# Fitting a minibinder to an Hsp90 ATPase activator homologue

The binder covers one helix of its target, the loop leading into it and the edge of a neighbouring sheet. That target is the Activator of Hsp90 ATPase homologue 1/2-like C-terminal domain-containing protein from Micrococcales.

Target sequence: MTTNETRDITITRILNAPVQTLWNLWTDPAAVTQWWGPEDYTSPSARIDLREGGAYLFAMQAPAEQGGLVSYTGGSYAKIAPMERLEFTQNLTDAEGVLLPEEALPEGFSQNVYTIVEFRDVNGLTELTITEKGWTRSLMSVFSYAGMHQSLDKVAALLDQVRAA

Starting binder, 66 residues in four helices: LSEESRRWLAAVRRFLIRAGVPPETIAHQMKMLTDVLRRDENDGNESIIDILSEEELQEEFDRKFQ

In silico complex, binder last:
Amino acid sequence: MTTNETRDITITRILNAPVQTLWNLWTDPAAVTQWWGPEDYTSPSARIDLREGGAYLFAMQAPAEQGGLVSYTGGSYAKIAPMERLEFTQNLTDAEGVLLPEEALPEGFSQNVYTIVEFRDVNGLTELTITEKGWTRSLMSVFSYAGMHQSLDKVAALLDQVRAA
Amino acid sequence: LSEESRRWLAAVRRFLIRAGVPPETIAHQMKMLTDVLRRDENDGNESIIDILSEEELQEEFDRKFQ
Repeated sequence: MTTNETRDITITRILNAPVQTLWNLWTDPAAVTQWWGPEDYTSPSARIDLREGGAYLFAMQAPAEQGGLVSYTGGSYAKIAPMERLEFTQNLTDAEGVLLPEEALPEGFSQNVYTIVEFRDVNGLTELTITEKGWTRSLMSVFSYAGMHQSLDKVAALLDQVRAA
Repeated sequence: LSEESRRWLAAVRRFLIRAGVPPETIAHQMKMLTDVLRRDENDGNESIIDILSEEELQEEFDRKFQ
């Protein structure tokens, strides 16, 4: 039994679009830049090599009133089941996708977080389930969870705008 | 919000103040957490409090600041 407890974080949402649409939001770099990041963050760039062992690198930028800092998340795909499931690692990296060293990480930040994104059809809509495994029990995990919800709020807003238009 | 959620939010706020986080950043972060707590109560997801309980937060506070 480990002495430092970690936990898996799971979020489930019903999103108002078919699975193909949600799959594209996660696998098309141009689409990722429309939603990646918490509320008021922008996404300046995204790169995806969508294959097992392929790398990805997403950027997000804080708003100017919070300093405008650009942060990078990167990793590799472990499993790709088209329109059903993505499995990949998440790490805080530099602009080239190199993992930040421990001394550069915020206290309590978890590297190599194994992430599972599942897409399930529910009457023409999508039940999206995101599981992130191995977060430390810390305030950083709390804000990561909250940030995930805010990113998904942006996804939901994008889908509502398309339907309203 | 439940009384448990309100106590939890207060504990997070004290932590952020003691850590020297600027007031405008604290306000932003507290709104962010409050919105999530309201969502969790409404949609059946895991509660953010289960990620880091009030007791665990107090332990981290004591370790870091005392």

The structures here are predicted, and every binding outcome is computed from them rather than measured. Each design adds binder mutations to the template, meaning the best design so far, and is compared with it.

## Design 1

Q: What do M32F and L52H do to the starting binder?

A: Predicted affinity is lower, so the template stays. Phe32, in helix 2, keeps methionine's contacts with target Ala146 and Gln150 and adds Pro38 and Phe143, but nearby binder Val36 loses target Tyr145 and His149. In the loop after helix 3, the more polar His52 gives up target Leu139. Either disturbance could be responsible.

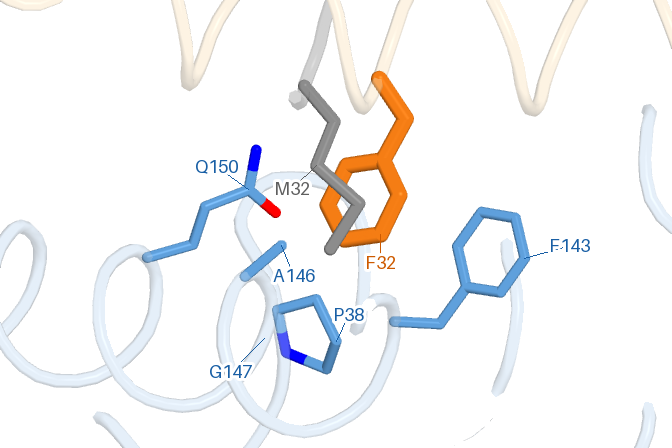
M32F near target Phe143, Ala146 and Gln150, with the old side chain gray, the new one orange and target residues blue. Only one of the repeated predictions is pictured each time, with dashes for its possible hydrogen bonds; only those that persist from model to model count as bonds in the text.

## Design 2

Q: How does the binder respond to N45D and I51L?

A: Predicted affinity is about the same, and neither is kept. Loop residue Asp45 lacks asparagine's hydrogen bond to the backbone of target Thr12. In helix 3, Leu51 retains target Arg7 and Tyr145 but loses Ile9, Ser141 and Val142. The contacts don't explain why this costs so little.

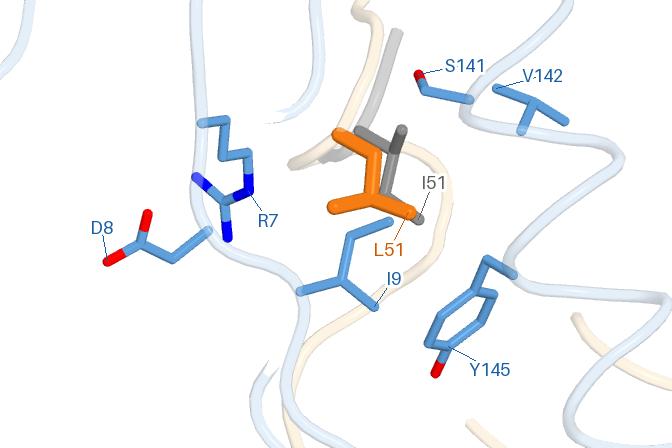
I51L beside target Arg7, Ile9, Val142 and Tyr145.

## Design 3

Q: What follows from V12I, Q29I, I48E and R63Y?

A: The design is much less likely to bind, by the model, and is dropped. Glu48 hydrogen-bonds to the backbone of target Thr10 but abandons Val142; a charge plausibly suits this nonpolar spot poorly. Ile12 only grazes target Leu139, Tyr63 loses the salt bridge to target Glu107, and Ile29 still meets target Phe143.

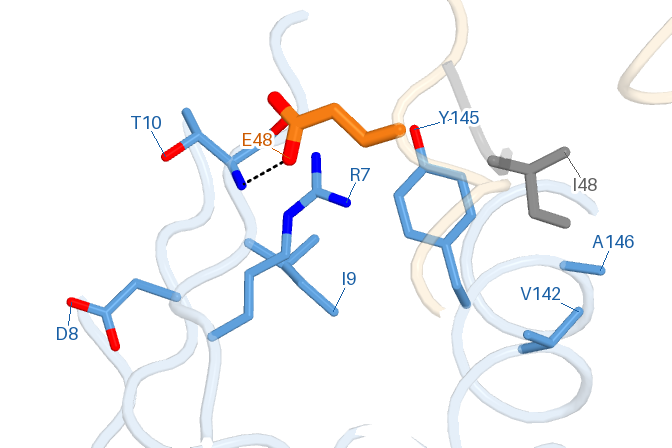
I48E among target Thr10, Val142 and Tyr145.

## Design 4

Q: How do E24A and S47V fare?

A: This design is predicted to bind more tightly and becomes the template. In helix 3, Ser47 has no lasting target contact, whereas Val47 rests against target Tyr145. Nonpolar packing on that ring is a likely benefit, though Ala24, off the interface like the glutamate before it, may contribute. Binder Met32 gains target Phe143, while Glu46 loses its salt bridge to target Arg7.

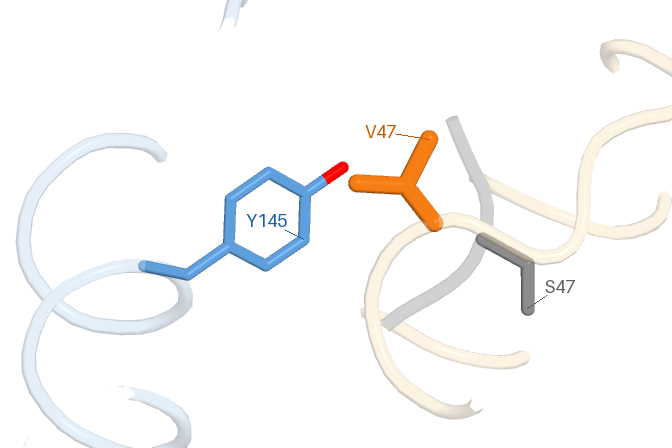
S47V next to target Tyr145.

## Design 5

Q: What is the effect of V47M and D50L?

A: Predicted affinity hardly moves, so Val47 and Asp50 remain. The longer Met47 keeps target Tyr145 and also reaches Ile9. Leu50 loses the hydrogen bond from its backbone to target Arg7. The gain and loss may cancel, or both may be minor.

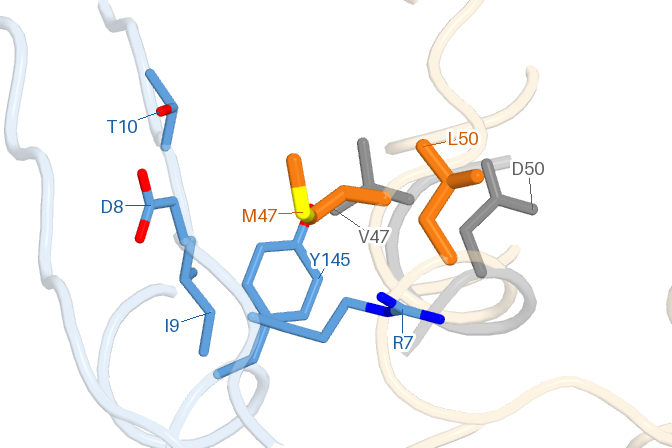
V47M and D50L near target Arg7, Ile9 and Tyr145.

## Design 6

Q: What happens with D40T and E56P?

A: The pair is predicted to destabilize the complex greatly and is discarded. Thr40, in helix 2, loses aspartate's hydrogen bond to target Tyr145. Pro56 gives up the salt bridge to target Arg137 and, lacking a backbone NH, may strain helix 4. Binder Asp50 now pairs with that arginine, but Val47 slips off target Tyr145.

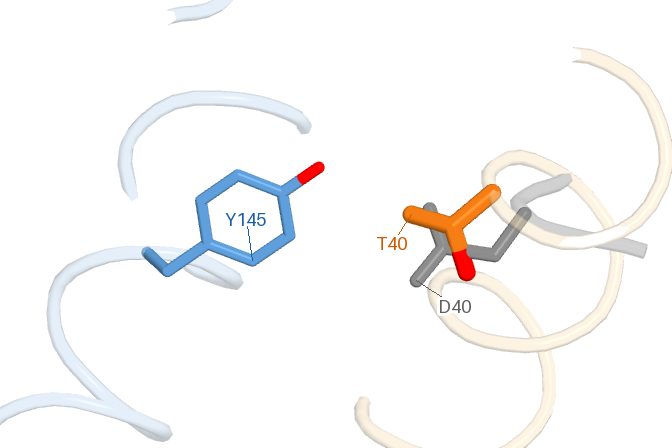
D40T beside target Tyr145.

## Design 7

Q: Where do V47F, I48Y, E56W and E60L lead?

A: The design is predicted to bind far more weakly, leaving the template unchanged. Phe47 covers target Ile9 and Tyr145, but Tyr48 loses isoleucine's hold on Val142 and Tyr145, perhaps because its ring fits badly. Trp56 lies against target Arg137 without a charge to pair with it. Leu60 removes a like charge near target Glu107, without rescuing the design.

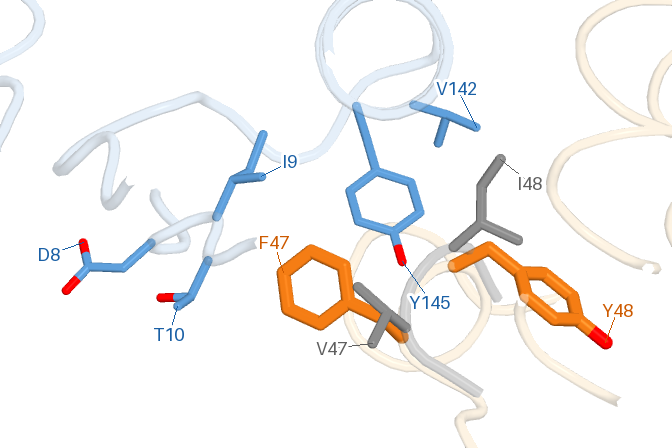
V47F and I48Y near target Ile9, Val142 and Tyr145.

## Design 8

Q: What comes of K31P, V36Q, L57K and R63L?

A: The design is far less likely to bind, by the model, and is set aside. It cannot be placed reliably, so only the old contacts offer clues. Val36 sits on target Tyr145, Ala146 and His149, and Leu57 on target Leu139; both become polar. Positions 31 and 63 have little target contact, but proline could break helix 2.

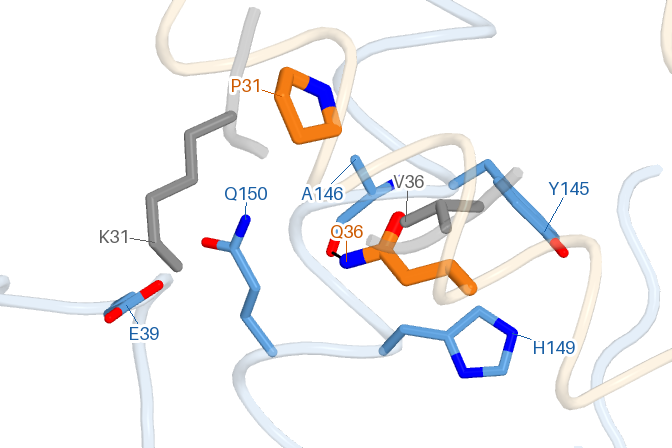
V36Q and K31P with target Glu39, Tyr145, Ala146 and His149.

## Design 9

Q: How do V12T, K31R, V36T and I48L compare with the template?

A: Predicted affinity is higher, and all four are carried forward. Leu48 preserves the nonpolar fit against target Val142 and Tyr145. Thr36, shaped like valine, keeps target Tyr145 and Ala146 but releases His149. Binder Thr12 merely brushes target Leu139, and Arg31 has no settled partner. Binder Trp8 now reaches target Leu139 and Asp40 packs against target Tyr145, so subtle repacking may explain the gain; no single mutation can be credited.

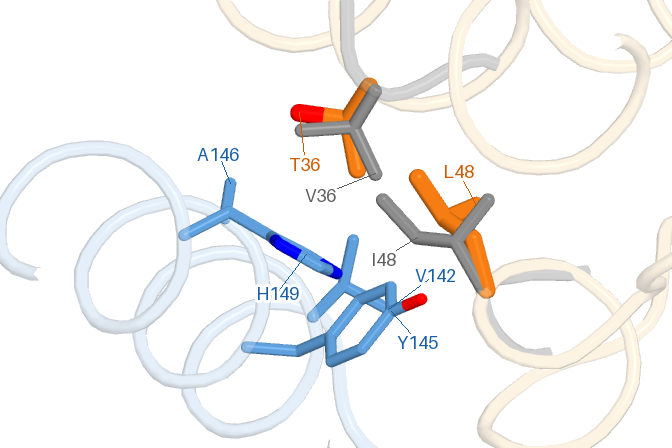
V36T and I48L against target Val142, Tyr145 and Ala146.

## Design 10

Q: What do L16M and L52A bring?

A: The design is predicted to bind more weakly and is not kept. Position 16 stays at the interface's fringe. Ala52 retains target Ser138 but no longer reaches Leu139, which also loses binder Trp8 and Phe15. Leaving this hydrophobic target residue less covered probably matters.

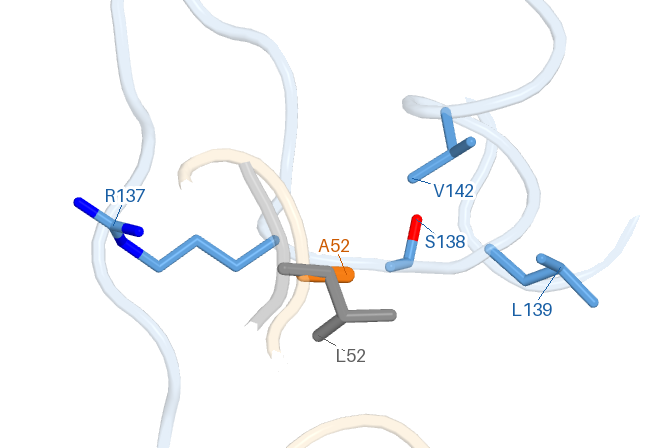
L52A beside target Ser138 and Leu139.

## Design 11

Q: How does the complex respond to D40Y, L48F, L57I and E60L?

A: Predicted affinity is much lower, so the template stands. Tyr40 moves its hydrogen bond and packing from target Tyr145 to His149. Phe48 loses target Val142 and Tyr145, echoing tyrosine at this position. Ile57 leaves target Leu139, and Leu60 only skims target Arg137 and Ser138. Side-chain shape appears to matter as well as hydrophobicity.

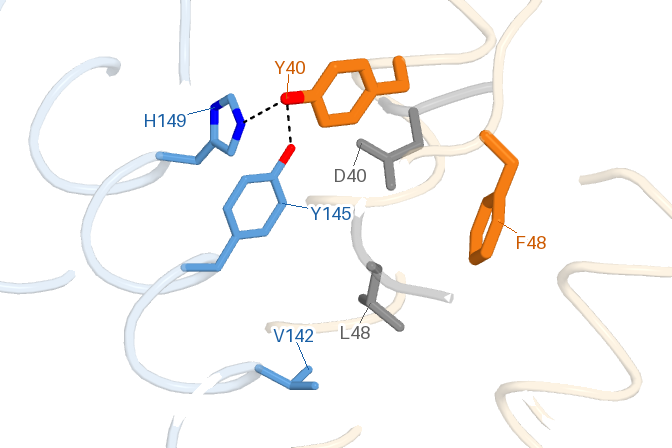
D40Y and L48F near target Val142, Tyr145 and His149.

## Design 12

Q: What results from L48W, D50K, I51N and L52I?

A: These mutations are predicted to destabilize the complex severely, and none is retained. Trp48 spreads across target Arg7, Ile9, Val142 and Tyr145, while binder Val47 loses that tyrosine. Asn51 trades isoleucine's broad packing for hydrogen bonds to target Arg7 and Arg137, probably a poor exchange on a nonpolar patch. Lys50 loses its backbone bonds to those arginines; Ile52 keeps leucine's partners.

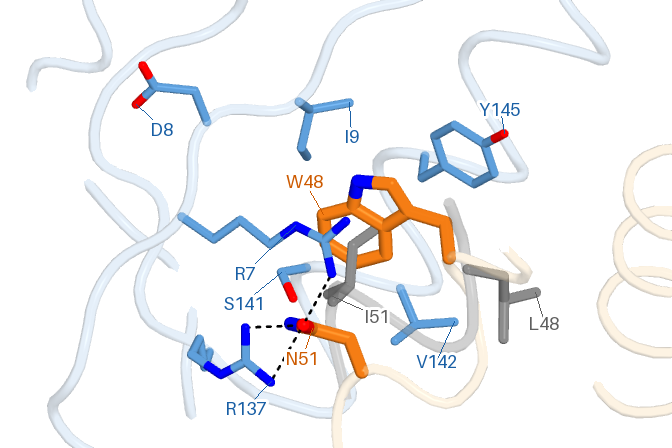
I51N and L48W among target Arg7, Ile9, Arg137 and Tyr145.

## Design 13

Q: What is the outcome of W8F, A24E, Q29I and L52I?

A: The design is about as likely to bind, by the model, and the template stays. Phe8, in helix 1, keeps target Val142 but loses Leu139. Ile52 also leaves target Leu139, touching Arg137 and Ser138 instead, so some loss there seems tolerable. Ile29 preserves the contact with target Phe143. Glu24 returns without a target partner, hinting that Val47 mattered more in Design 4.

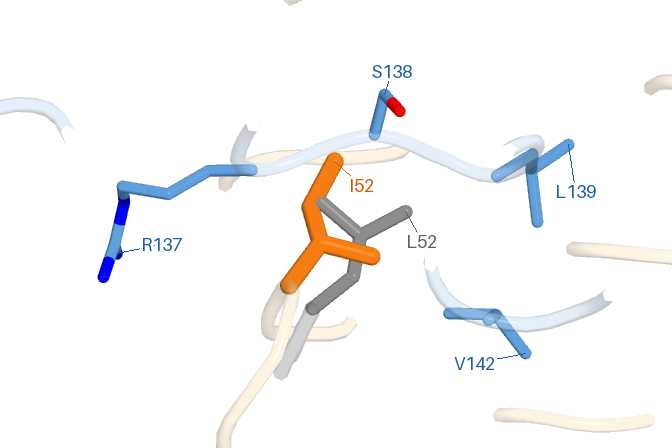
L52I beside target Arg137, Ser138 and Leu139.

## Design 14

Q: How do R31L, M32Y, L33E and R63Q turn out?

A: Predicted affinity falls sharply, with no trustworthy binding arrangement, and the design is dropped. In the template, Met32 and Leu33 both cover target Phe143, while positions 31 and 63 offer little contact. A bulky tyrosine and a charged glutamate could each spoil that hydrophobic cover.

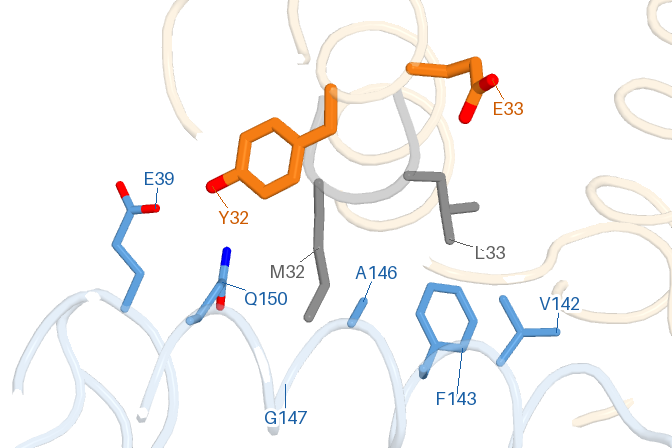
M32Y and L33E, laid onto the template's pose, near target Val142, Phe143 and Ala146.

## Design 15

Q: What happens when W8F joins D40S, E56D and L57K?

A: The design is much less likely to bind, by the model, and is discarded; its position on the target is uncertain. Phe8 is tolerated in Design 13, so suspicion falls elsewhere. The shorter Ser40 and Asp56 may miss target Tyr145 and Arg137, respectively, and Lys57 replaces a nonpolar partner of target Leu139 with a charge.

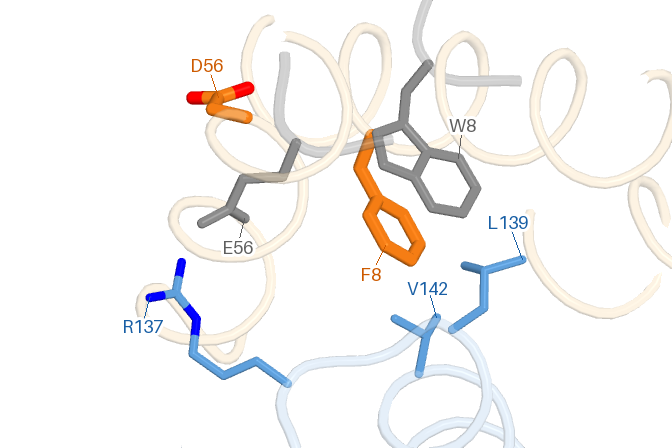
W8F and E56D with target Arg137, Leu139 and Val142.

## Design 16

Q: What do E4R, W8F, T12V and S53T do together?

A: Predicted affinity is essentially unchanged, and none is adopted. Phe8 again keeps only target Val142, while Val12 regains target Leu139, possibly compensating. Arg4 stays off the interface, and Thr53 just brushes target Arg137.

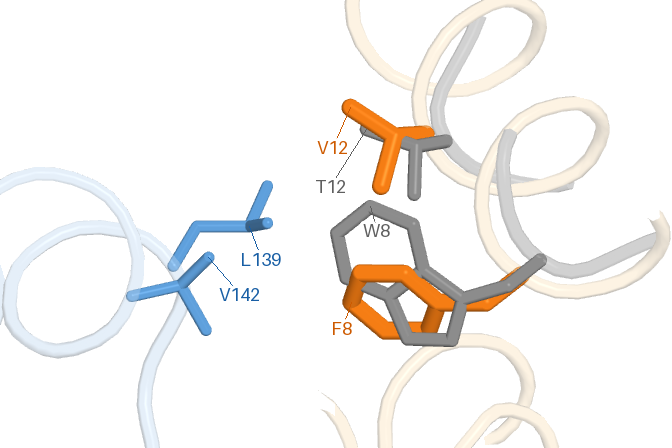
W8F and T12V beside target Leu139 and Val142.

## Design 17

Q: What is the effect of N45T and D62N?

A: The design is predicted to bind about as tightly, so the template remains. Neither loop position 45 nor position 62 in helix 4 holds a lasting target contact before or after, which fits the neutral result.

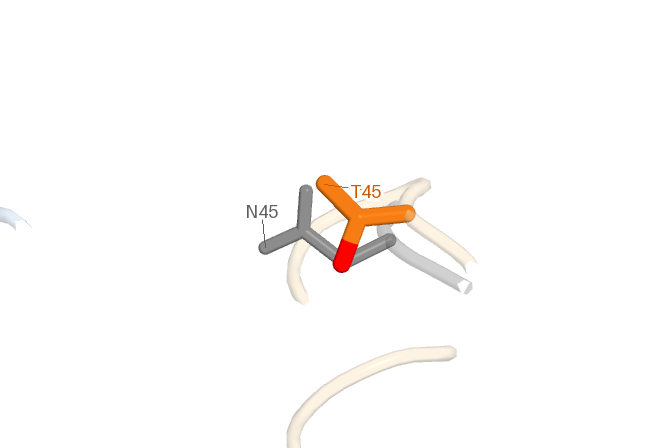
N45T, with no target residue close enough to be drawn.

## Design 18

Q: Where do L33Y, R39W, L48E and K64R leave the binder?

A: They are predicted to destabilize the complex greatly and are rejected. With no reliable placement, the causes are conjecture. Trp39 cannot form arginine's salt bridge to target Asp153, Tyr33 may crowd target Phe143, and Glu48 again brings charge to the site by target Val142. Arg64 preserves the charge that pairs with target Glu107.

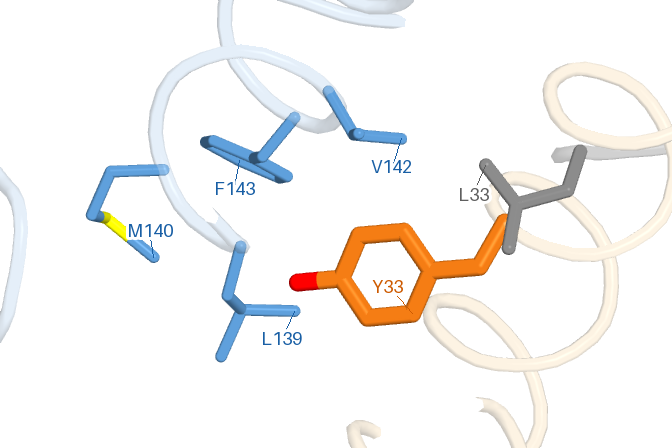
L33Y near target Leu139, Val142 and Phe143.

## Design 19

Q: How do D50R, L52F, E56L and E60W perform?

A: The design is predicted to bind more weakly and is not kept. Phe52 adds target Arg137 to its contacts and Trp60 packs against target Thr3 and Glu107. However, Leu56 forfeits the salt bridge to target Arg137, Arg50 loses its backbone bond to target Arg7, and binder Leu57 leaves target Leu139. The added bulk apparently fails to repay these losses.

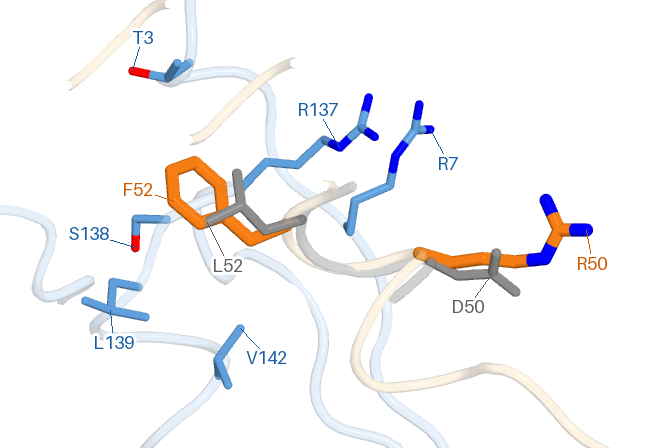
L52F and D50R near target Arg7, Arg137 and Leu139.

## The best design

Design 9 is the best overall, with a confidently modelled interface and higher predicted affinity than the start. It carries V12T, E24A, K31R, V36T, S47V and I48L.

Final sequence: LSEESRRWLAATRRFLIRAGVPPATIAHQMRMLTDTLRRDENDGNEVLIDILSEEELQEEFDRKFQ

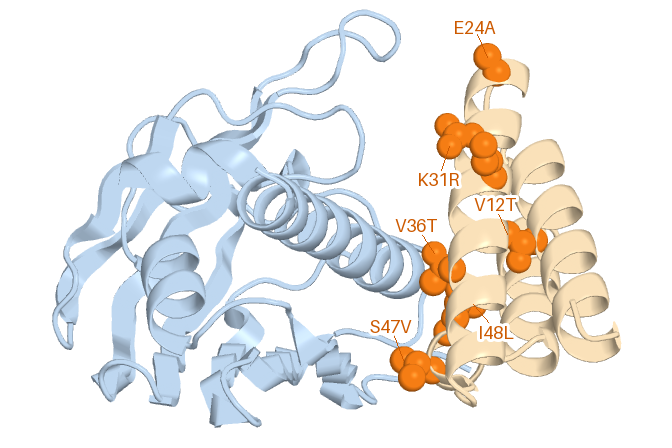
The final complex, with the target pale blue, the binder pale orange and side chains that differ from the start as orange spheres.

## What this target wants

The predictions favor close nonpolar cover of target Leu139, Val142, Phe143 and Tyr145. Because mutations come in groups, individual preferences are inferences. On binder helix 3, the favored side chains are aliphatic: valine or methionine at 47, leucine or isoleucine at 48 and 51. Leucine or isoleucine suits 52, and Leu57, Phe15 and an aromatic residue at 8 complete the patch around target Leu139 and Val142. Helix 2 does best with Met32 and Leu33 on target Phe143 and a compact threonine or valine at 36.

Around this core, the predictions favor keeping binder Asp40 for target Tyr145, Glu56 for target Arg137 and Arg39 for target Asp153. Binder positions 4, 24, 45 and 62 appear permissive. The choices to avoid, all seen in designs with lower predicted affinity, are aromatic rings at 32, 33, 48 or 52, charges at 33, 48 or 57, alanine at 52, asparagine at 51 and proline within helices.